User: A tyrosine lies among the lysines on a helical face of my target, the UPF0122 protein DWB64_02470 from Eubacteriales.

The target sequence is: MIEKKLELTLLFDFYGELLTEKQEEVMSLYLIDDYGFVEIGENLSISRQAVYDKIKKSTKMLYDYEDRLGLVKRYNERQLKLMNVVSKLESLRAYQETDGLNDIIEEVQAILSL

My starting nanobody is: QVQLVETGGGLVQAGGSLRLSCAASGNIDDVIAIGWYRQAPGKQRELVAAIILDRDLNYADSVQGRFTISRDNAKNAVYLQMNSLTPEDTAVYFCNADDDDDDDDDDDDDYWGQGTQVTVSS

This is the structural model for those sequences.
Amino acid sequence: MIEKKLELTLLFDFYGELLTEKQEEVMSLYLIDDYGFVEIGENLSISRQAVYDKIKKSTKMLYDYEDRLGLVKRYNERQLKLMNVVSKLESLRAYQETDGLNDIIEEVQAILSL
Amino acid sequence: QVQLVETGGGLVQAGGSLRLSCAASGNIDDVIAIGWYRQAPGKQRELVAAIILDRDLNYADSVQGRFTISRDNAKNAVYLQMNSLTPEDTAVYFCNADDDDDDDDDDDDDYWGQGTQVTVSS
Repeated sequence: MIEKKLELTLLFDFYGELLTEKQEEVMSLYLIDDYGFVEIGENLSISRQAVYDKIKKSTKMLYDYEDRLGLVKRYNERQLKLMNVVSKLESLRAYQETDGLNDIIEEVQAILSL
Repeated sequence: QVQLVETGGGLVQAGGSLRLSCAASGNIDDVIAIGWYRQAPGKQRELVAAIILDRDLNYADSVQGRFTISRDNAKNAVYLQMNSLTPEDTAVYFCNADDDDDDDDDDDDDYWGQGTQVTVSS
């Protein structure tokens, strides 16, 4: 339940610029600003029905982009692998601490934050 | 595949209440939206109420505050409680599920029930 809207927000972060300008506006208000359908319609001077239709169509497009491109899936896989690398480096540091190891850990952690 | 079957329609006097039920066969956990549309004679089909992303509710302006959509995951069913009915609510009511299926090139993947008639007498 919470997962679907959160998942969609992540898809929008990766693929939102592929939507039309109007679709992007609706989805930004819906996903980023957490506006309800009434507020979106008032903001954009369109009916609640038009808002709902745009959200549905945009949602299908975002899932289609991910089905074809897989960017979110690959990002998640890279994040997990890098977190595992950090965990192993921290274990090595606990055994024998060196300044070079701290620099490497910081660099990997910076990549995780991109 | 999902099949939708509506029940609960009928004749009711203005000011009365009805509860529509939509029984789904198949998994509706993956749908983008599920809800109710209606079509009055000579008019286009219009949204009545929907649950989108299993969370957010959308109601038509004409029914806001009078109709309530709900979902029972254990029974795989969606309900529309209709209160304070008026003759303008007279229509065939359709259950609809809008699928996020990875076969997204096919609009036929939207699922519709057969419709149930609601008639509100003045």

Reply: Every structure and outcome here is computed, and none reflects a measured affinity. Numbering runs sequentially along each chain, without an antibody scheme. Each variant edits the incumbent, the best binder so far.

User: Does the Asp29Ser, Asn58Tyr, Asp104Tyr variant weaken or strengthen association with the target?

Reply: It strengthens the predicted association and becomes the incumbent. In CDR2, Tyr58 keeps asparagine's contacts with target Phe37, Arg48 and Tyr52 and adds Gln49. In CDR3, previously unengaged position 104 reaches target Asp64 and Arg68. In CDR1, Ser29 retains a backbone hydrogen bond to target Lys4. The rings plausibly help by covering more surface.

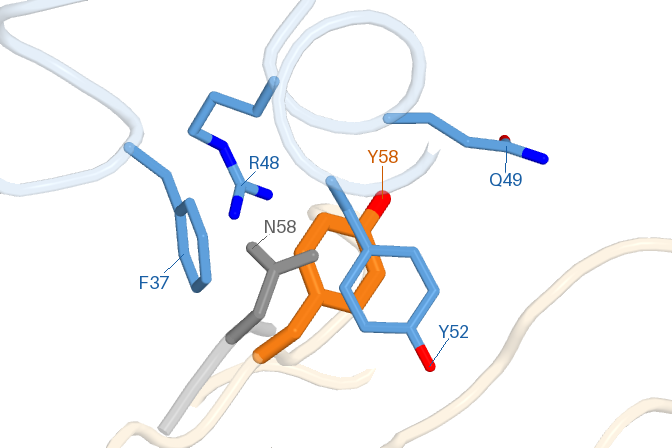
Asn58Tyr, old side chain gray and new orange, with target Phe37, Arg48, Gln49 and Tyr52 in blue. Throughout, dashed lines are the polar contacts of just the one model drawn; a bond that most other predictions lack is treated as absent in the text.

User: What is your best estimate: do Ile52Phe and Asp98Ser strengthen, weaken or preserve binding?

Reply: They strengthen it, by this estimate, and both carry forward. Binder Ile52 touches target Tyr52, Ile55 and Lys56; phenylalanine also reaches Tyr30, Phe37 and Thr59, apparently filling an aromatic patch. In CDR3, Ser98 trades salt bridges with target Lys56 and Lys60 for a hydrogen bond to Lys56. Either edit could drive the gain.

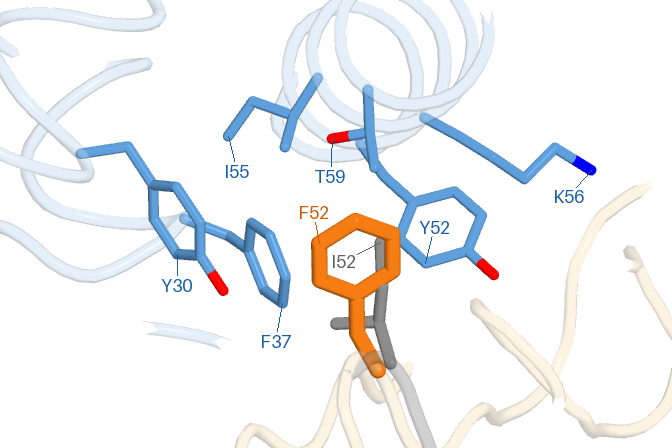
Ile52Phe among target Tyr30, Phe37, Tyr52 and Thr59.

User: Is binding worse or better with Ile32Val, Tyr58Ser and Tyr59Gly?

Reply: Far worse, as modelled, and the binder docks differently. Position 32 leaves target Thr59 and Lys60 for Phe37, Ser58 loses the ring's packing, and Gly59 loses the backbone bond to target Arg48. Shrinking these residues together may remove support for the original orientation.

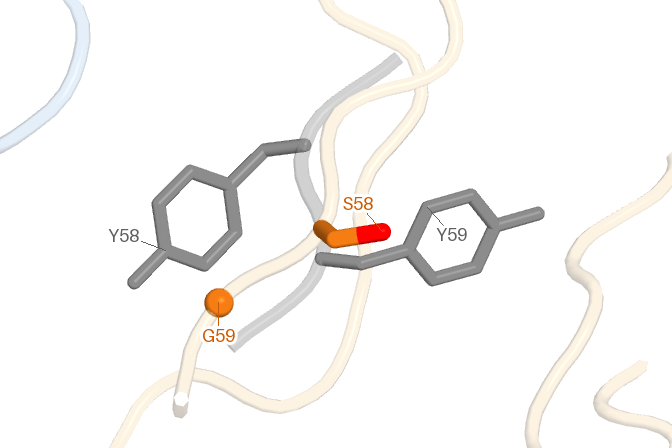
Tyr58Ser and Tyr59Gly, with the old binder laid onto the new pose.

User: Hypothetically, would Leu57Phe, Asn96Leu and Ser98Gln make this binder worse or better?

Reply: Worse, by prediction. Binder positions 57 and 96 remain marginal. Gln98 rests against target Lys56 without serine's hydrogen bond, while binder Ile32 and Asp110 lose their hold on target Lys60. Glutamine may be too long for that bond.

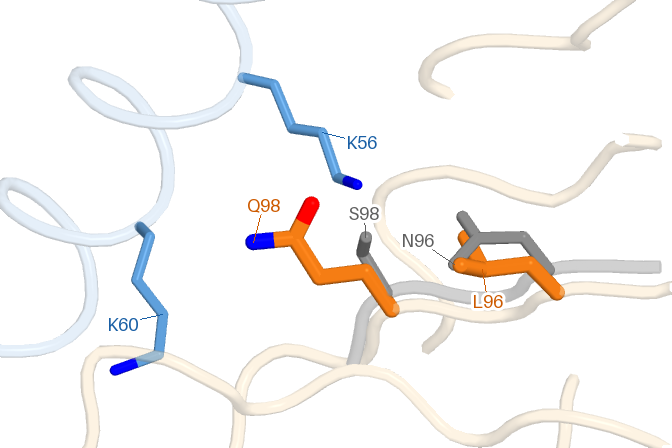
Ser98Gln and Asn96Leu near target Lys56 and Lys60.

User: How's binding affected by Asp54Gly, Tyr104Arg and Asp110Trp?

Reply: Negatively, in the model. Trp110 gives up salt bridges to target Lys56 and Lys60 and finds nothing in exchange. Gly54 and Arg104 lose glancing contacts with target Lys4 and Asp64, respectively. The more positive binder may suit this lysine-rich face less well.

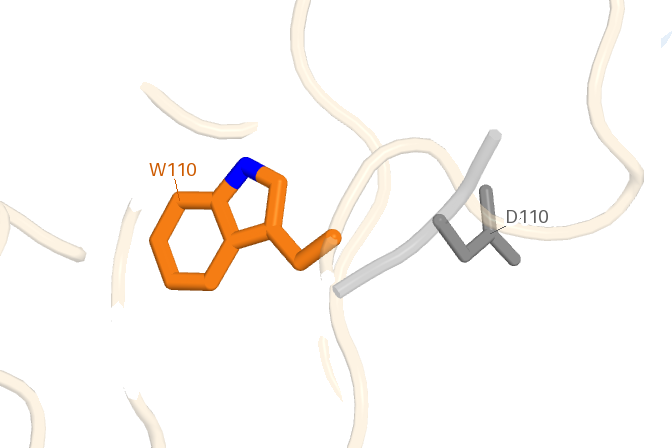
Asp110Trp, with the old binder laid onto the new pose.

User: Does the Ala50Tyr, Tyr58Thr, Ser98Asp variant weaken or strengthen association?

Reply: It greatly weakens the predicted association. Binder Tyr50 meets target Tyr52, as alanine does, and Asp98 regains a salt bridge to target Lys56. Thr58, however, keeps only target Phe37, so lost packing may outweigh the restored charge pair.

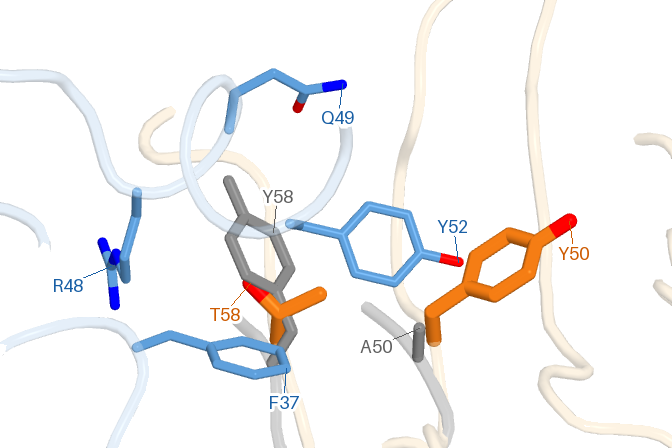
Tyr58Thr and Ala50Tyr beside target Phe37, Arg48, Gln49 and Tyr52.

User: What is your estimate for Phe52Leu, Tyr58Asn and Tyr104Asp?

Reply: They weaken binding sharply, by this estimate. Leu52 no longer reaches target Lys56 or Thr59, Asn58 loses target Gln49 and Tyr52, and Asp104 has no lasting partner. New packing from binder Ala33 and Leu53 apparently cannot replace the rings.

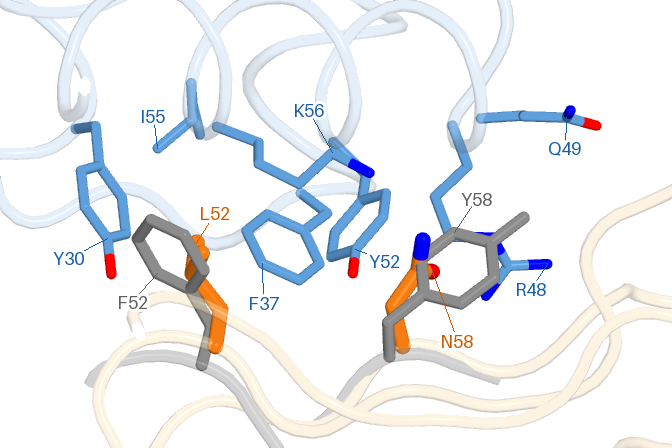
Phe52Leu and Tyr58Asn with target Phe37, Gln49, Tyr52 and Lys56.

User: Is binding worse or better with Leu53Ala, Asp56Phe and Ser98Ala?

Reply: Far worse, by prediction, with no reliable placement from which to read new contacts. In the incumbent, Leu53 lies against target Lys4, Lys5 and Tyr30, Asp56 bonds to target Lys5 and Tyr30, and Ser98 bonds to target Lys56. The replacements remove both packing bulk and polar groups, probably too much at once.

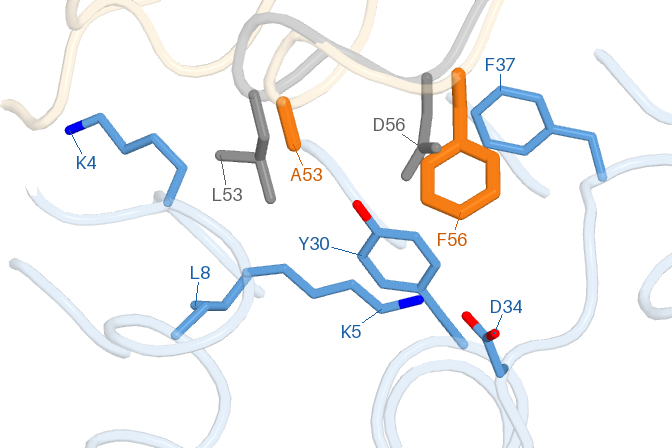
Asp56Phe and Leu53Ala with target Lys4, Lys5 and Tyr30.

User: Hypothetically, would Asp54Gly and Asp110Gly make binding worse or better?

Reply: Neither, as computed, so the incumbent stays. Position 54 stops brushing target Lys4, and position 110 loses its salt bridges, but binder Tyr104 meets target Lys60 and binder Asp105 pairs with target Lys57. These aspartates seem dispensable, which points to Tyr104Arg or the tryptophan in the earlier Asp54Gly variant.

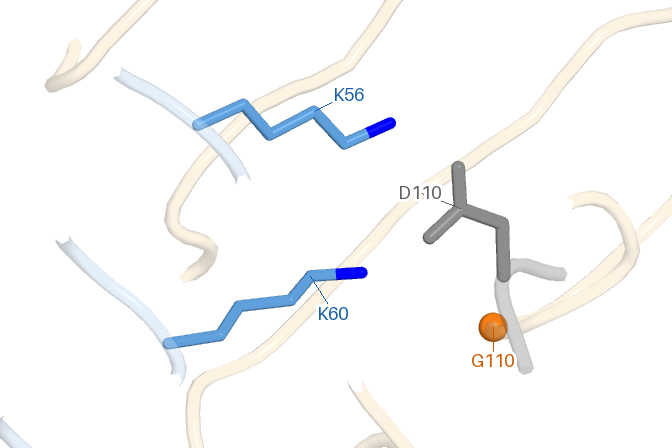
Asp110Gly near target Lys56 and Lys60.

User: How's binding affected by Val31Tyr and Ser98Ile?

Reply: Very negatively, in the model. Binder position 31 only grazes target Lys4 either way. Ile98 touches target Lys56, but its side chain cannot hydrogen-bond. Binder Asp110 also loses its salt bridges and Asp100 leaves target Tyr63, suggesting a disturbed CDR3.

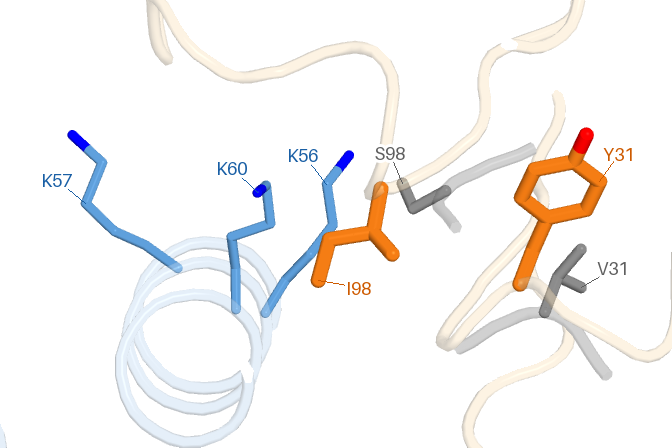
Ser98Ile and Val31Tyr with target Lys56, Lys57 and Lys60.

User: Does the Ser29Glu, Tyr58Gln variant weaken or strengthen association?

Reply: It weakens the predicted association. Glu29 makes a backbone hydrogen bond to target Lys4, but Gln58 retains only target Phe37, and binder Asp56 loses its bridge to target Lys5. A flexible amide seems a poor substitute for the ring.

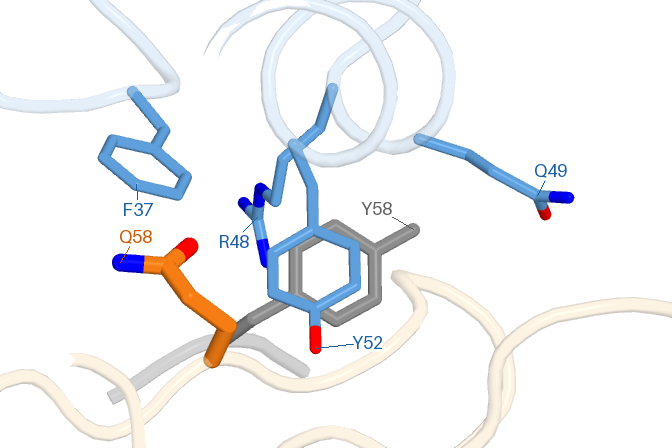
Tyr58Gln beside target Phe37, Arg48, Gln49 and Tyr52.

User: Would you estimate that Tyr58Leu and Asp100Arg strengthen, weaken or preserve binding?

Reply: They roughly preserve it, by this estimate, leaving the incumbent in place. Leu58 keeps target Phe37, Arg48 and Tyr52, losing only Gln49, while Arg100 lies against target Tyr63 as aspartate does. Hydrophobic bulk at 58 may matter more than aromaticity, though arginine could be masking a cost.

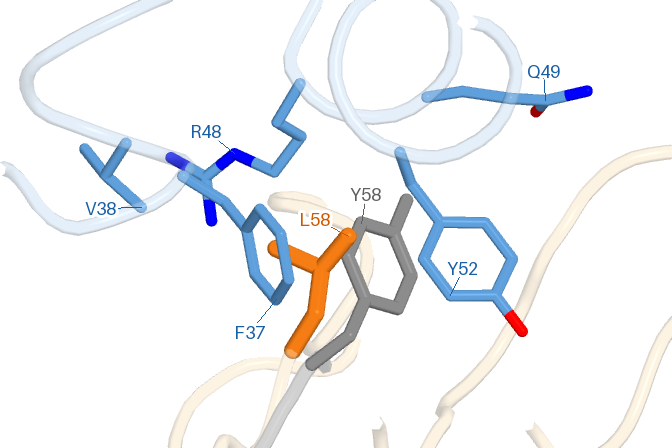
Tyr58Leu beside target Phe37, Arg48, Gln49 and Tyr52.

User: Is binding worse or better with Asp30Val, Leu53Val and Leu57Val?

Reply: Worse, as modelled. Val30 loses a backbone hydrogen bond to target Lys4, and Val57 stays peripheral. Val53 keeps target Lys4 and Lys5 but appears too short to reach Tyr30.

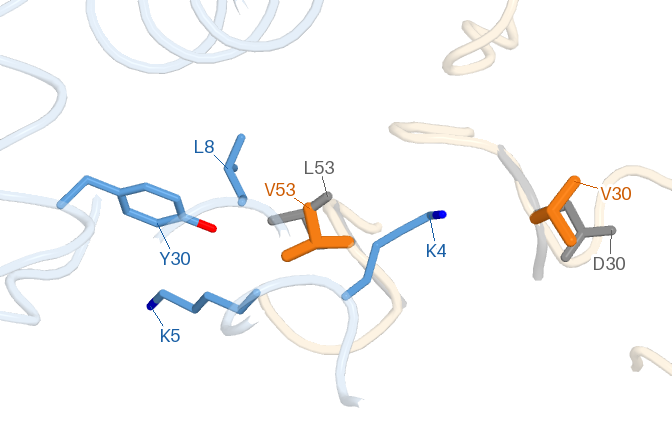
Leu53Val and Asp30Val near target Lys4, Lys5 and Tyr30.

User: Hypothetically, would Asp103Ala and Asp110Asn make binding worse or better?

Reply: Neither, by prediction, and they are not kept. Ala103 gives up only a faint contact with target Asp64. Asn110 loses the bridges to target Lys56 and Lys60, again at little apparent cost, perhaps because water competes for such charges.

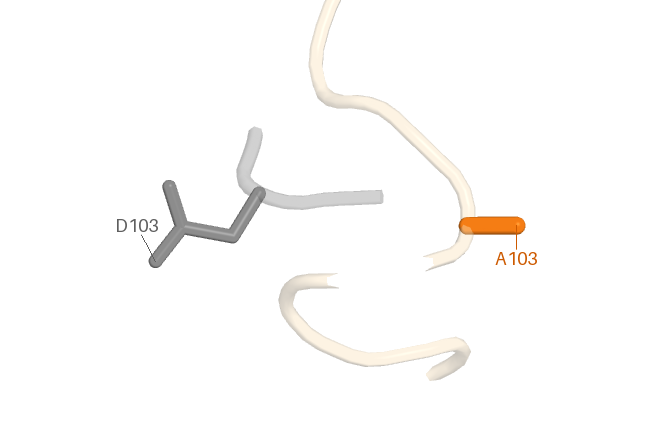
Asp103Ala, with the old binder laid onto the new pose.

User: How's binding affected by Leu53Pro, Asp54Glu and Asp100Ile?

Reply: Very negatively, as computed. Glu54 gains hydrogen bonds to the target backbone at Glu3 and Lys5, and Ile100 keeps target Tyr63. But Pro53 merely skims the surface, and binder Phe52 loses target Tyr30 and Thr59. Proline's constrained backbone may distort CDR2.

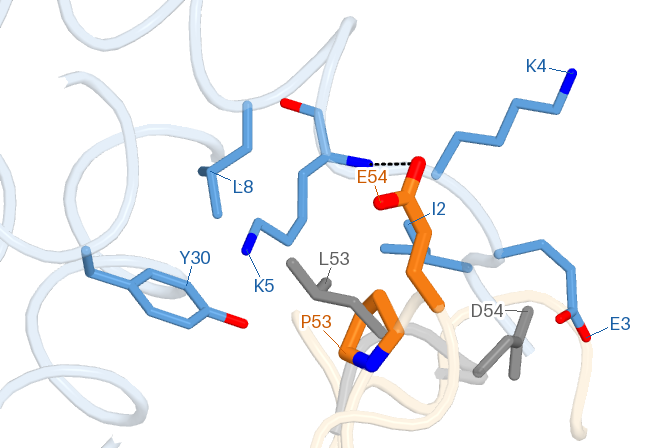
Leu53Pro and Asp54Glu near target Glu3, Lys4, Lys5 and Tyr30.

User: Does the Phe52Met, Tyr59Phe, Asp100Leu variant weaken or strengthen association?

Reply: It does neither in the model, so the incumbent stands. Met52 loses target Tyr30 and Thr59 but covers the rest of that patch. Phe59 keeps the backbone bond to target Arg48, which needs no hydroxyl. Leu100 touches target Lys60 as well as Tyr63, possibly compensating.

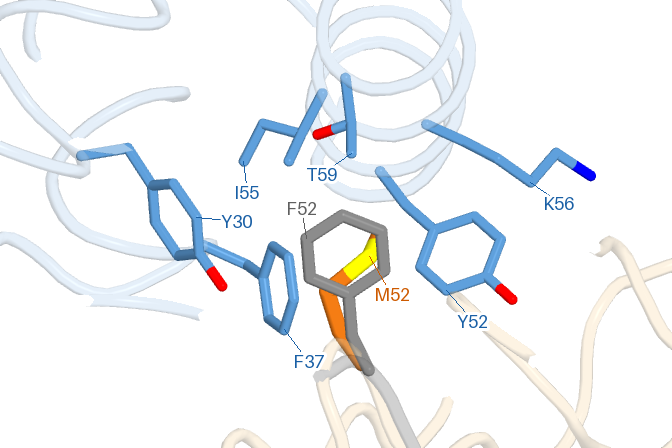
Phe52Met among target Tyr30, Phe37, Tyr52 and Thr59.

User: What is your best estimate for Ala33Gly, Asp100Arg and Asp102Ser?

Reply: They strengthen binding, by this estimate, giving a new incumbent. Arg100 keeps target Tyr63 and adds a salt bridge to Glu7. Position 102, previously unengaged, hydrogen-bonds to target Lys60, while position 33 remains marginal. Since Asp100Arg brings no net gain alongside Tyr58Leu, the credit belongs to the combination.

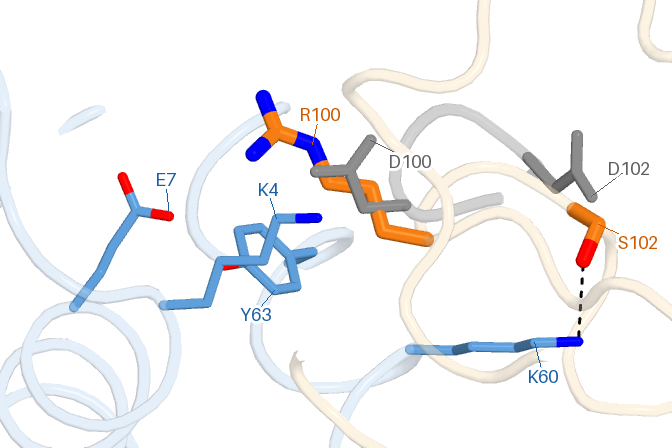
Asp100Arg and Asp102Ser with target Glu7, Lys60 and Tyr63.

User: Is binding worse or better with Leu57Tyr, Tyr59Asp and Tyr104Arg?

Reply: Worse, by prediction. Tyr57 stays peripheral, and Asp59 keeps the backbone bond to target Arg48. This incumbent's Tyr104 lies across target Lys57, Lys60, Met61 and Asp64, whereas arginine holds none of them, perhaps repelled by the lysines.

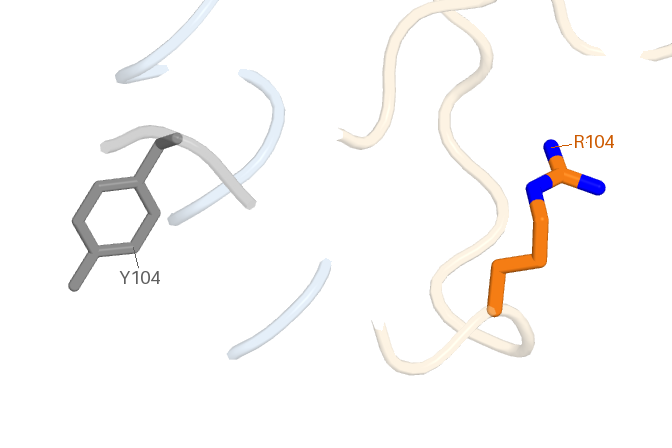
Tyr104Arg, with the old binder laid onto the new pose.

User: Which design comes out best overall?

Reply: The incumbent carrying Asp29Ser, Ala33Gly, Ile52Phe, Asn58Tyr, Asp98Ser, Asp100Arg, Asp102Ser and Asp104Tyr. It is predicted to bind far better than the start, with a confidently modelled interface.

Its sequence is: QVQLVETGGGLVQAGGSLRLSCAASGNISDVIGIGWYRQAPGKQRELVAAIFLDRDLYYADSVQGRFTISRDNAKNAVYLQMNSLTPEDTAVYFCNASDRDSDYDDDDDDYWGQGTQVTVSS

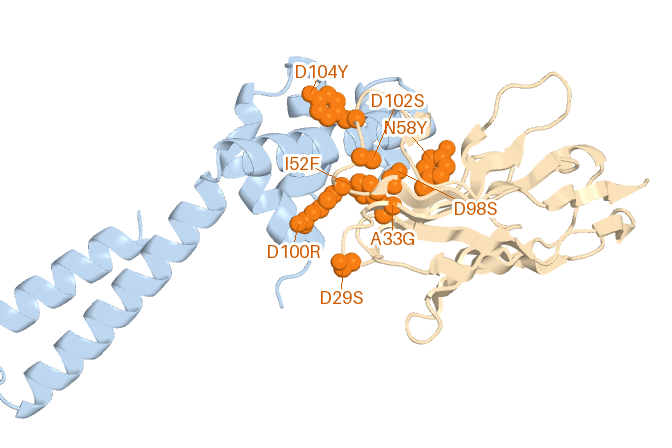
The final complex, target pale blue and binder pale orange, with side chains that differ from the start as orange spheres.

User: What does this target want from a binder?

Reply: The predictions favor large hydrophobic side chains over target Phe37 and Tyr52: phenylalanine at binder position 52 and tyrosine at 58, with methionine and leucine, respectively, apparently tolerated. Beside them, they favor keeping binder Leu53 and Asp56 against target Lys5 and Tyr30.

In CDR3, they favor a small hydrogen-bonding serine at 98 facing target Lys56, tyrosine at 104 along the lysines, and the combination that includes Arg100 and Ser102. Binder Asp110 looks replaceable despite its salt bridges.

They disfavor small polar or amide side chains at binder position 58, shorter residues or proline at 53, bulky or nonpolar residues at 98, and charge at 104. Because every variant combines edits, each of these preferences remains an inference.